# Substitutions in an antibody Fv modelled against a peptidase M15A domain protein

Target, a peptidase M15A C-terminal domain-containing protein: MNLSPHFTLAEMTATSTGLDNTAPQNIVDALTNTASQMETVRDLLGGLPIIVNSGYRSPAVNAKVGGVPSSQHLKGQAVDFVCPKFGTPEQIARRIIASDIEFDQIIMEGTWVHISFVKGGPNRRQSLKSTPGGYAVFS

Starting Fv: VH: EVQLQQSGAELVKPGASVKLSCTASGFTITKHSIHWVKQRPEQGLEWIGRIRPKRGNTKYDPKFQGKATITADTSSNSAYLQLSSLTSEDTAVYYCSREDNAGFLDYWGQGTLVTVSA VL: DIQMTQSPSSLSASLGGKVTITCKASQDILRVLAWYQHKPGKGPRLLIHYASKLQPGIPSRFSGSGSGRDYSFSISNLEPEDIATYYCLQTYNLYTFGGGTKLEIK

The predicted pose of the binder on its target:
Amino acid sequence: MNLSPHFTLAEMTATSTGLDNTAPQNIVDALTNTASQMETVRDLLGGLPIIVNSGYRSPAVNAKVGGVPSSQHLKGQAVDFVCPKFGTPEQIARRIIASDIEFDQIIMEGTWVHISFVKGGPNRRQSLKSTPGGYAVFS
Amino acid sequence: EVQLQQSGAELVKPGASVKLSCTASGFTITKHSIHWVKQRPEQGLEWIGRIRPKRGNTKYDPKFQGKATITADTSSNSAYLQLSSLTSEDTAVYYCSREDNAGFLDYWGQGTLVTVSA
Amino acid sequence: DIQMTQSPSSLSASLGGKVTITCKASQDILRVLAWYQHKPGKGPRLLIHYASKLQPGIPSRFSGSGSGRDYSFSISNLEPEDIATYYCLQTYNLYTFGGGTKLEIK
């Protein structure tokens, strides 16, 4: 099922955990918004292929991968991704932060980028980076 | 079909203010950032700043902070550039432009000449 | 902040010839660069985006290339309507024009 021209439900629900990650309809609705916003991100990154590392996480999947209980992945609002033909995760994050994209949260996680979108808002444009002690402001 | 129609030429005195308009047709300005660009006589193009009309948030080149104010009116599908405390250095053609989803300025207005003369 | 150095500032070439204009960025801009044609009395015209992608309706005799900090723009088979000033614009972080290149055809 295509959520948008370049993003499928399958890739947005894929997991290496072996656990059930089937998205209920309310999550499919949130993922449809997320995929639509990721199309804008893709355009911003030169129309180059985005590799989705993680989209929706069921509660079981989120627990298995060590995700926090408040994770926007649980809500179908977040994507962890790379775009190697454009640049490094840091370069990708800086490009998106410099843009007018209405993301809720972006995190430079070192080897991938985490981005989230809330349908209907509010979207904070919060910019963070991971550190050994948690998260710090990224600029 | 996409067009940006700018207001007419202005002749203004030093120390005054002027407000230029840019009216969009063929698209809704709430879906794009609108930019303003300056070109002095015999000079190159300089980016002034941008507005995202949906939220009203702006960004300026530091050289234009305090000089330029960019606003938008979504009901008239228009963006505006106000220039304050005019000097002869403000004599220029001013362009408005639309930013596309990839971050490039794809459509431009025809330009508005502002002449600051005592 | 990102500076763009465009060269040359002016050039003259023959009809049917080829010209090349360069822009150098003060840092890597990841190909997030456009080329514009600007004629007096008109707004600038977007020719090329993302360093090498032609806009719809732009003739293939216009081309762009480059990566990192170094970018080139070429016009082959020069025609009289190519008399204009050409600009690069980086949009990776904020917006910075090159100084421009005035093209004359002798």

Numbering is sequential along each chain and follows no antibody scheme. Binder residues are marked VH or VL, and all others belong to the target. Every structure and binding outcome here is computed, and none has been checked by experiment.

The site combines helical residues, including D43, L44, Q91 and R95, with neighbouring loops. In the starting model, VL L30, VL V32 and VL Y50 pack around F86, while the backbones of VH A102, VL T91 and VL Y92 hydrogen-bond to R95. The heavy chain covers an acidic loop, where VH R50 forms a salt bridge with D100 and VH R52 and VH R55 each form one with E102. VH S33 hydrogen-bonds to D100, and VH E99 lies close to that same negative charge. The starting Fv is the first running best.

Variant 1. Following VH R55N/N101L, the complex shows impaired predicted binding. In CDR-H2, VH R55 packs against E102, pairs with its charge and hydrogen-bonds to the N123 backbone, whereas the shorter, neutral asparagine makes no lasting contact. In CDR-H3, leucine packs against T40, which VH N101 only grazes. Elsewhere, VL R31 gains a hydrogen bond to the K85 backbone, but the VH R50–D100 salt bridge and the bond from VL Y92 to the Q91 backbone disappear. The losses plausibly outweigh the gains, although the two substitutions cannot be separated.

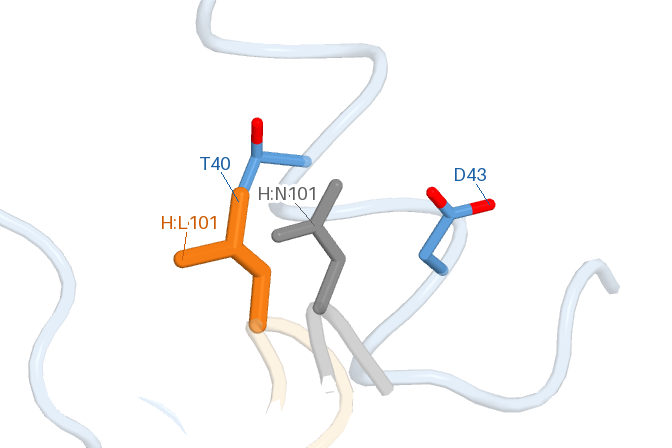
VH N101L beside target T40 and D43, with the old side chain gray, the new one orange and target residues blue, as in all close-ups. These views use one predicted model apiece and draw its polar contacts as dashes; the text follows the consensus of the predictions, so the two can differ.

Variant 2. The VH S33E mutant should bind the target less avidly than the running best. The CDR-H1 serine hydrogen-bonds to D100, but the glutamate finds no stable partner, and the Fv adopts a different pose. A likely reason is that a longer, negatively charged side chain is poorly accommodated beside an aspartate.

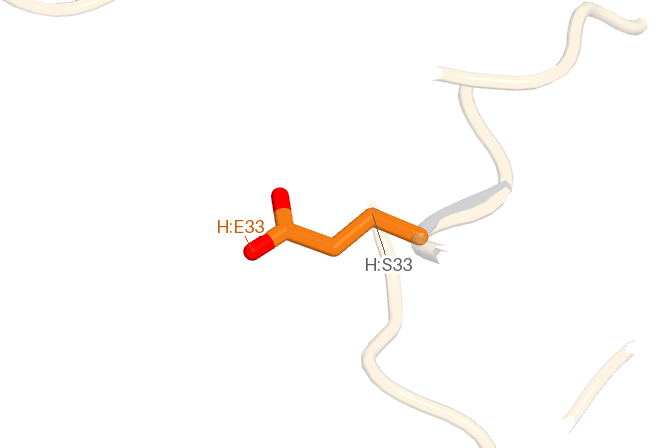
VH S33E, with the old binder superimposed on the new pose and no target residue near enough to be drawn.

Variant 3. In the model, the VH G103R/VL L30Q variant looks like a far worse binder than the running best. No reliable pose emerges, so only the original contacts can be read. VH G103 in CDR-H3 lightly touches L44 and R95, where an arginine could introduce both crowding and charge repulsion. VL L30 in CDR-L1 packs against F86 and Q91, and a polar glutamine may suit the aromatic ring less well. Either substitution could be responsible.

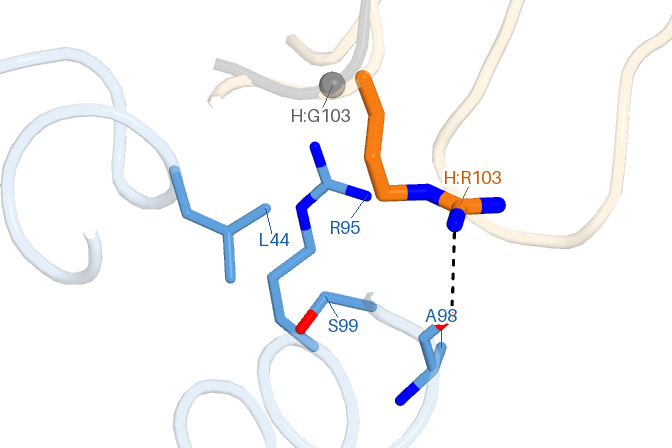
VH G103R with target L44, R95, A98 and S99.

Variant 4. Judged against the running best, VL Y50W confers improved predicted binding. The CDR-L2 tyrosine packs against G46, L48 and F86. Tryptophan keeps G46 and F86 and exchanges L48 for L44 and L45, suggesting that its larger ring covers this nonpolar patch well. VH R50 gains a hydrogen bond to the A98 backbone, while VL K53 loses one to the G46 backbone. This variant becomes the running best.

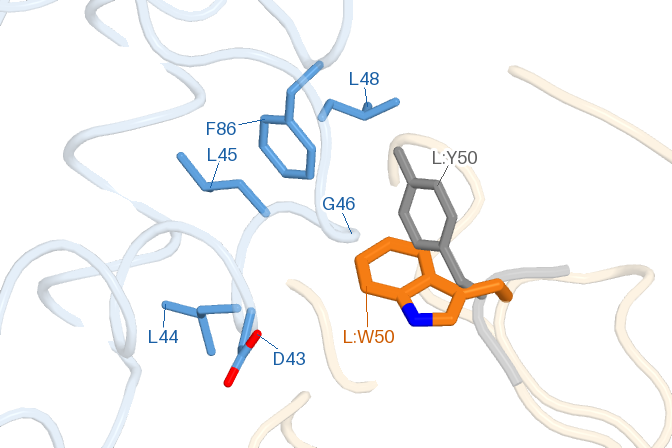
VL Y50W with target D43, L44, L45, G46, L48 and F86.

Variant 5. VH R55Y/VL L30M is best regarded as neutral for predicted binding. Tyrosine at VH 55 gives up the salt bridge to E102 but still packs against that residue. Methionine at VL 30 meets F86 and Q91 just as leucine does. Unless opposing effects cancel, both positions tolerate a replacement that preserves packing, and this salt bridge is dispensable. Neither substitution is kept.

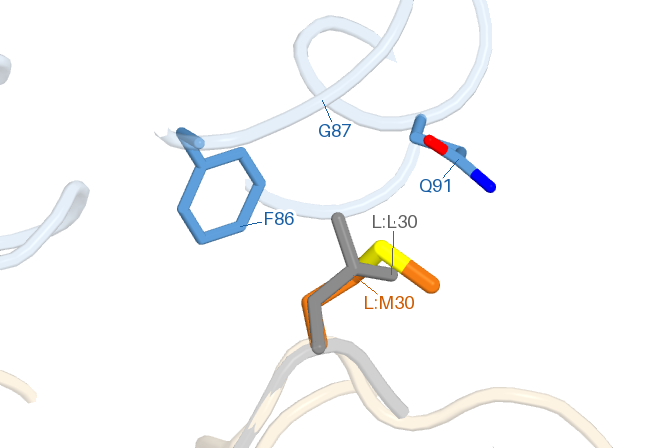
VL L30M with target F86, G87 and Q91.

Variant 6. VL Y92Q/N93M is predicted to weaken binding greatly. In CDR-L3, VL Y92 packs against F86 and R95, hydrogen-bonds to the Q91 backbone and bonds to R95 through its own backbone. Glutamine only brushes these three residues, and methionine loses the packing of VL N93 against A98. The disturbance reaches the heavy chain: VH R50 loses its bond to A98, and VH R52 trades its D100 backbone bond and E102 packing for a bond to the S99 backbone. The aromatic ring may help seat the whole Fv, but its role is not isolated here.

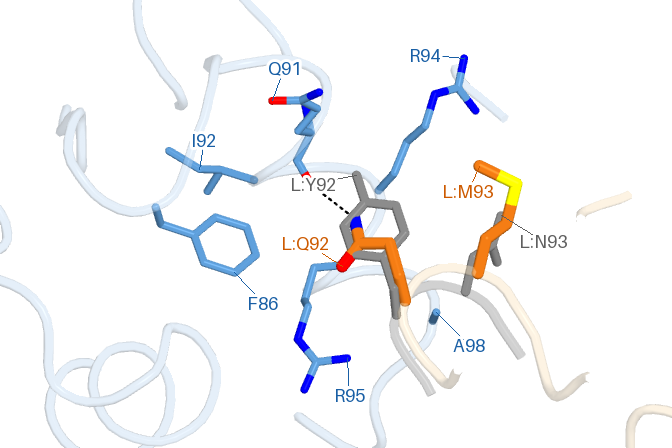
VL Y92Q/N93M with target F86, Q91, I92, R94, R95 and A98.

Variant 7. Following VH R55K/VL Y95G, the modelled complex shows severely impaired binding. Lysine retains both the packing and the salt bridge with E102. VL Y95 in CDR-L3 has only marginal contact with A98, and glycine has none that persists. Beyond these positions, VH R52 loses its salt bridge to E102, and VL V32 and VL Y92 both come away from F86. The direct contacts of the substituted residues do not explain so large a decline.

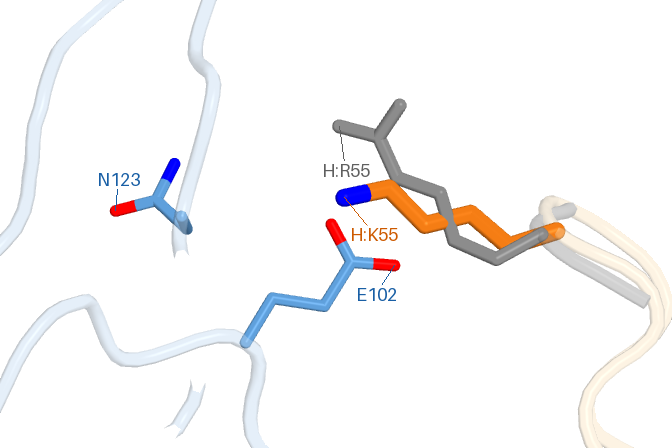
VH R55K with target E102 and N123.

Variant 8. The VH R55K mutant should bind the target about as well as the running best does, and it is not carried forward. Lysine, also long and positive, reproduces the packing and salt bridge of arginine at E102. This points to VL Y95G as the damaging substitution in variant 7. That tyrosine may support CDR-L3 or the junction of the two chains, a role that a small, flexible glycine could not fill.

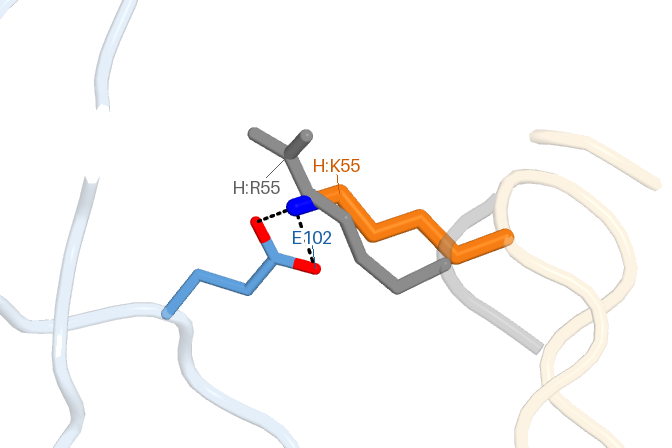
VH R55K with target E102.

Variant 9. The VL W50M variant looks, by prediction, like a worse binder than the running best. Methionine holds on to G46 and F86 but does not pack against L44 or L45. The VL K53 bond to the G46 backbone returns, and the VH R50 bond to the A98 backbone is lost. Hydrophobicity alone seems insufficient here, and a broad ring probably covers the patch better than a slender chain.

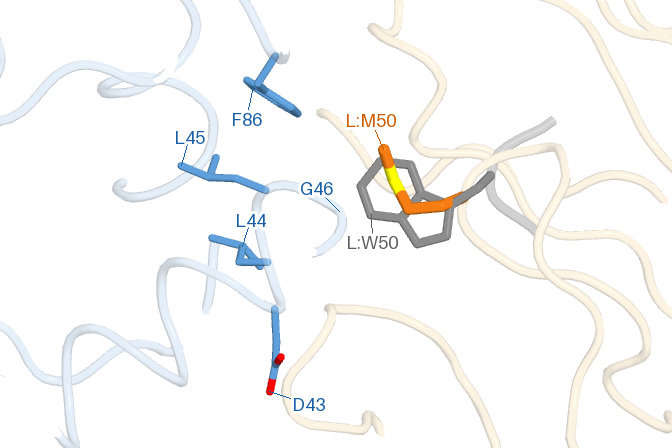
VL W50M with target D43, L44, L45, G46 and F86.

Variant 10. Judged against the running best, VH P53A/VL T91S confers improved binding in the model. Neither proline nor alanine at VH 53 makes sustained contact with the target, and serine at VL 91 keeps the backbone hydrogen bond that threonine makes to R95. The contacts therefore leave the gain unexplained. Removing a proline ring or a methyl group might let CDR-H2 or CDR-L3 settle more comfortably. Both substitutions join VL Y50W in the running best.

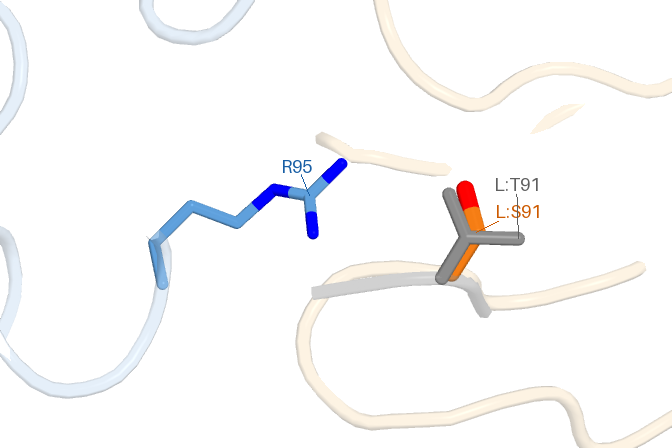
VL T91S with target R95.

Variant 11. VH R50L/VL Y92Q amounts to a large downgrade in predicted binding. Leucine cannot make the hydrogen bond from VH R50 to the A98 backbone and loses touch with the target. Glutamine again reduces the packing and hydrogen bonding of VL Y92 to glancing contact with F86, Q91 and R95. Heavy-chain contacts rearrange, and new ones, including a VH R52–D100 salt bridge, do not compensate. Both variants containing VL Y92Q fare very poorly, which implicates it, although each carries a second substitution.

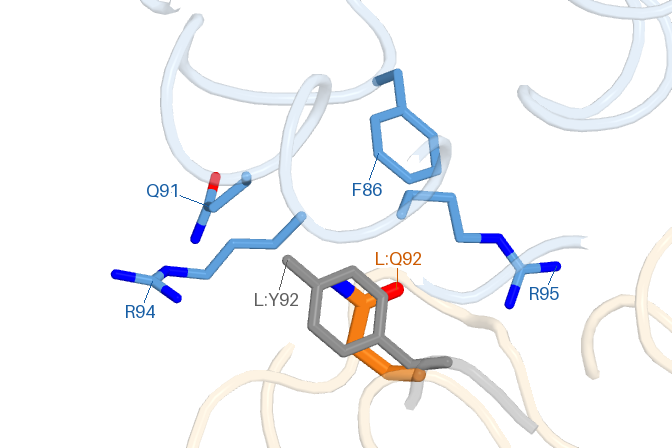
VL Y92Q with target F86, Q91, R94 and R95.

Variant 12. VH E99L/VL W50Y is expected to strengthen binding. Leucine in CDR-H3 scarcely contacts D100, but it removes a negative charge from beside that aspartate. D100 gains a salt bridge with VH R52 and a hydrogen bond from the VH S33 backbone, and VH K54 takes over packing against E102 from VH R55. The restored VL Y50 again covers G46, L48 and F86, while VH R50 loses its bond to A98 and VL Y92 its packing against F86. Because tryptophan outperforms tyrosine in variant 4, relief of charge repulsion is the likelier source of the gain, though VH E99L is not tested alone. The running best is now the starting Fv with VH P53A/E99L and VL T91S.

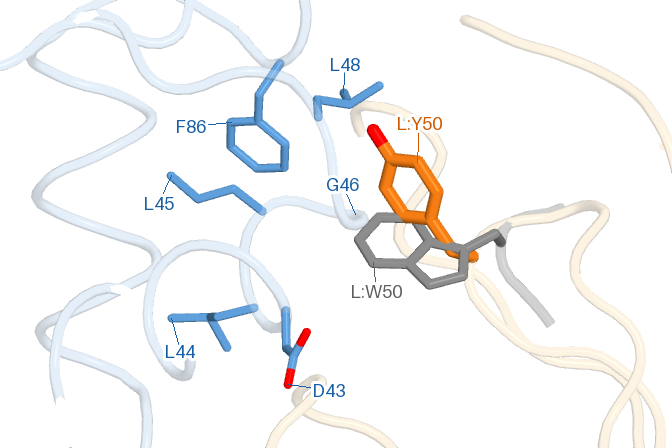
VL W50Y with target D43, L44, L45, G46, L48 and F86.

Variant 13. Following VH R52H/N101R, the complex shows impaired computed binding. VH R52, despite lying near the positive R125, forms a salt bridge with D100 and hydrogen-bonds to the backbones of I97, A98 and S99. Histidine merely packs against D100, and VH K54 loses its packing against E102. Arginine at VH 101 keeps the T40 packing and adds a hydrogen bond to T40 and a salt bridge to D43. These additions apparently cannot replace the network around VH R52.

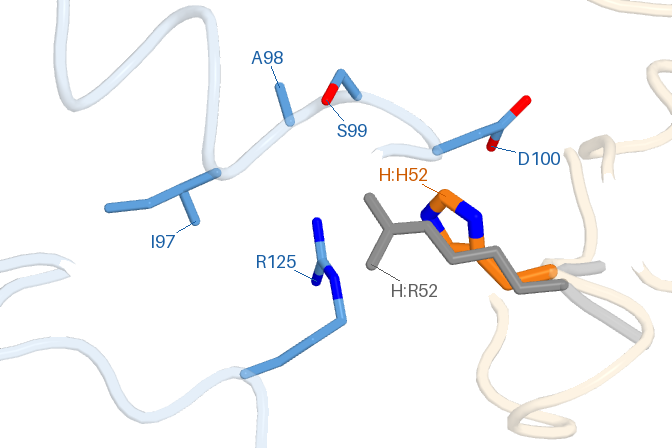
VH R52H with target I97, A98, S99, D100 and R125.

Variant 14. The VH R52T/R55K mutant should bind the target less avidly than the running best. Threonine, like histidine, retains only packing against D100. Lysine preserves the E102 salt bridge and packs there, but lacks the contacts of arginine with N123 and R125. VH R50 pairs with D100 and VL Y92 regains hydrogen bonds, while VH S33, VH K54 and VH N101 each lose a contact. Since VH R55K is neutral in an earlier background, the loss of reach and charge at VH 52 is the more probable cause.

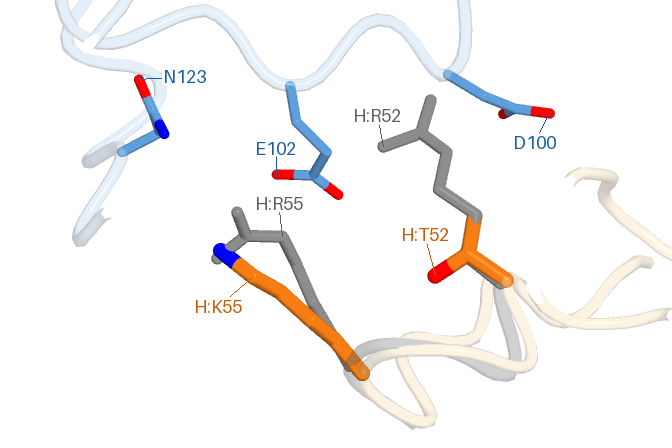
VH R52T/R55K with target D100, E102 and N123, the old binder superimposed on the new pose.

The overall best is variant 12, carrying VH P53A/E99L and VL T91S. Its interface is modelled with confidence, and its predicted binding is far better than that of the starting Fv.

Final Fv: VH: EVQLQQSGAELVKPGASVKLSCTASGFTITKHSIHWVKQRPEQGLEWIGRIRAKRGNTKYDPKFQGKATITADTSSNSAYLQLSSLTSEDTAVYYCSRLDNAGFLDYWGQGTLVTVSA VL: DIQMTQSPSSLSASLGGKVTITCKASQDILRVLAWYQHKPGKGPRLLIHYASKLQPGIPSRFSGSGSGRDYSFSISNLEPEDIATYYCLQSYNLYTFGGGTKLEIK

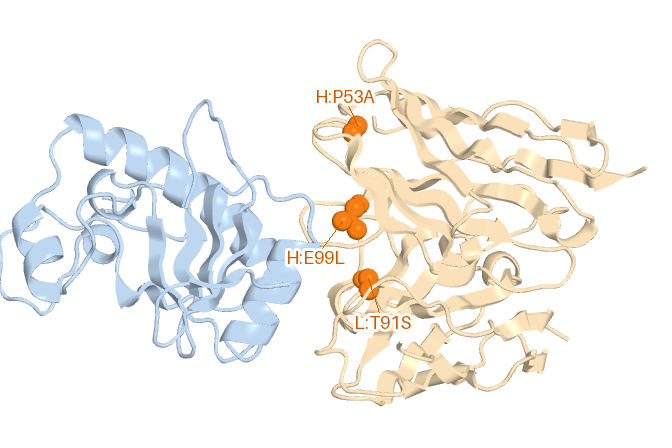
The whole final complex, with the target pale blue, the binder pale orange and side chains that differ from the start shown as orange spheres.

At the target's acidic loop, the predictions favor arginine at VH 52 to engage D100 and the I97–S99 backbone, and a small hydrogen-bonding serine at VH 33. They disfavor glutamate near D100, at VH 33 and probably at VH 99. VH 55 appears to need a side chain that reaches E102, with arginine, lysine and tyrosine all tolerated.

Around F86, they favor an aromatic ring at VL 50 and nonpolar packing from VL 30 and VL 32. R95 is held by backbone hydrogen bonds from VH A102 and VL S91, and the pairing of serine at VL 91 with alanine at VH 53 is preferred. The predictions also support keeping VL Y92 and VL Y95, although neither is a steady contact in the final model. They argue against VH G103R and VH R50L as well, with the caveat that each appears only alongside another substitution.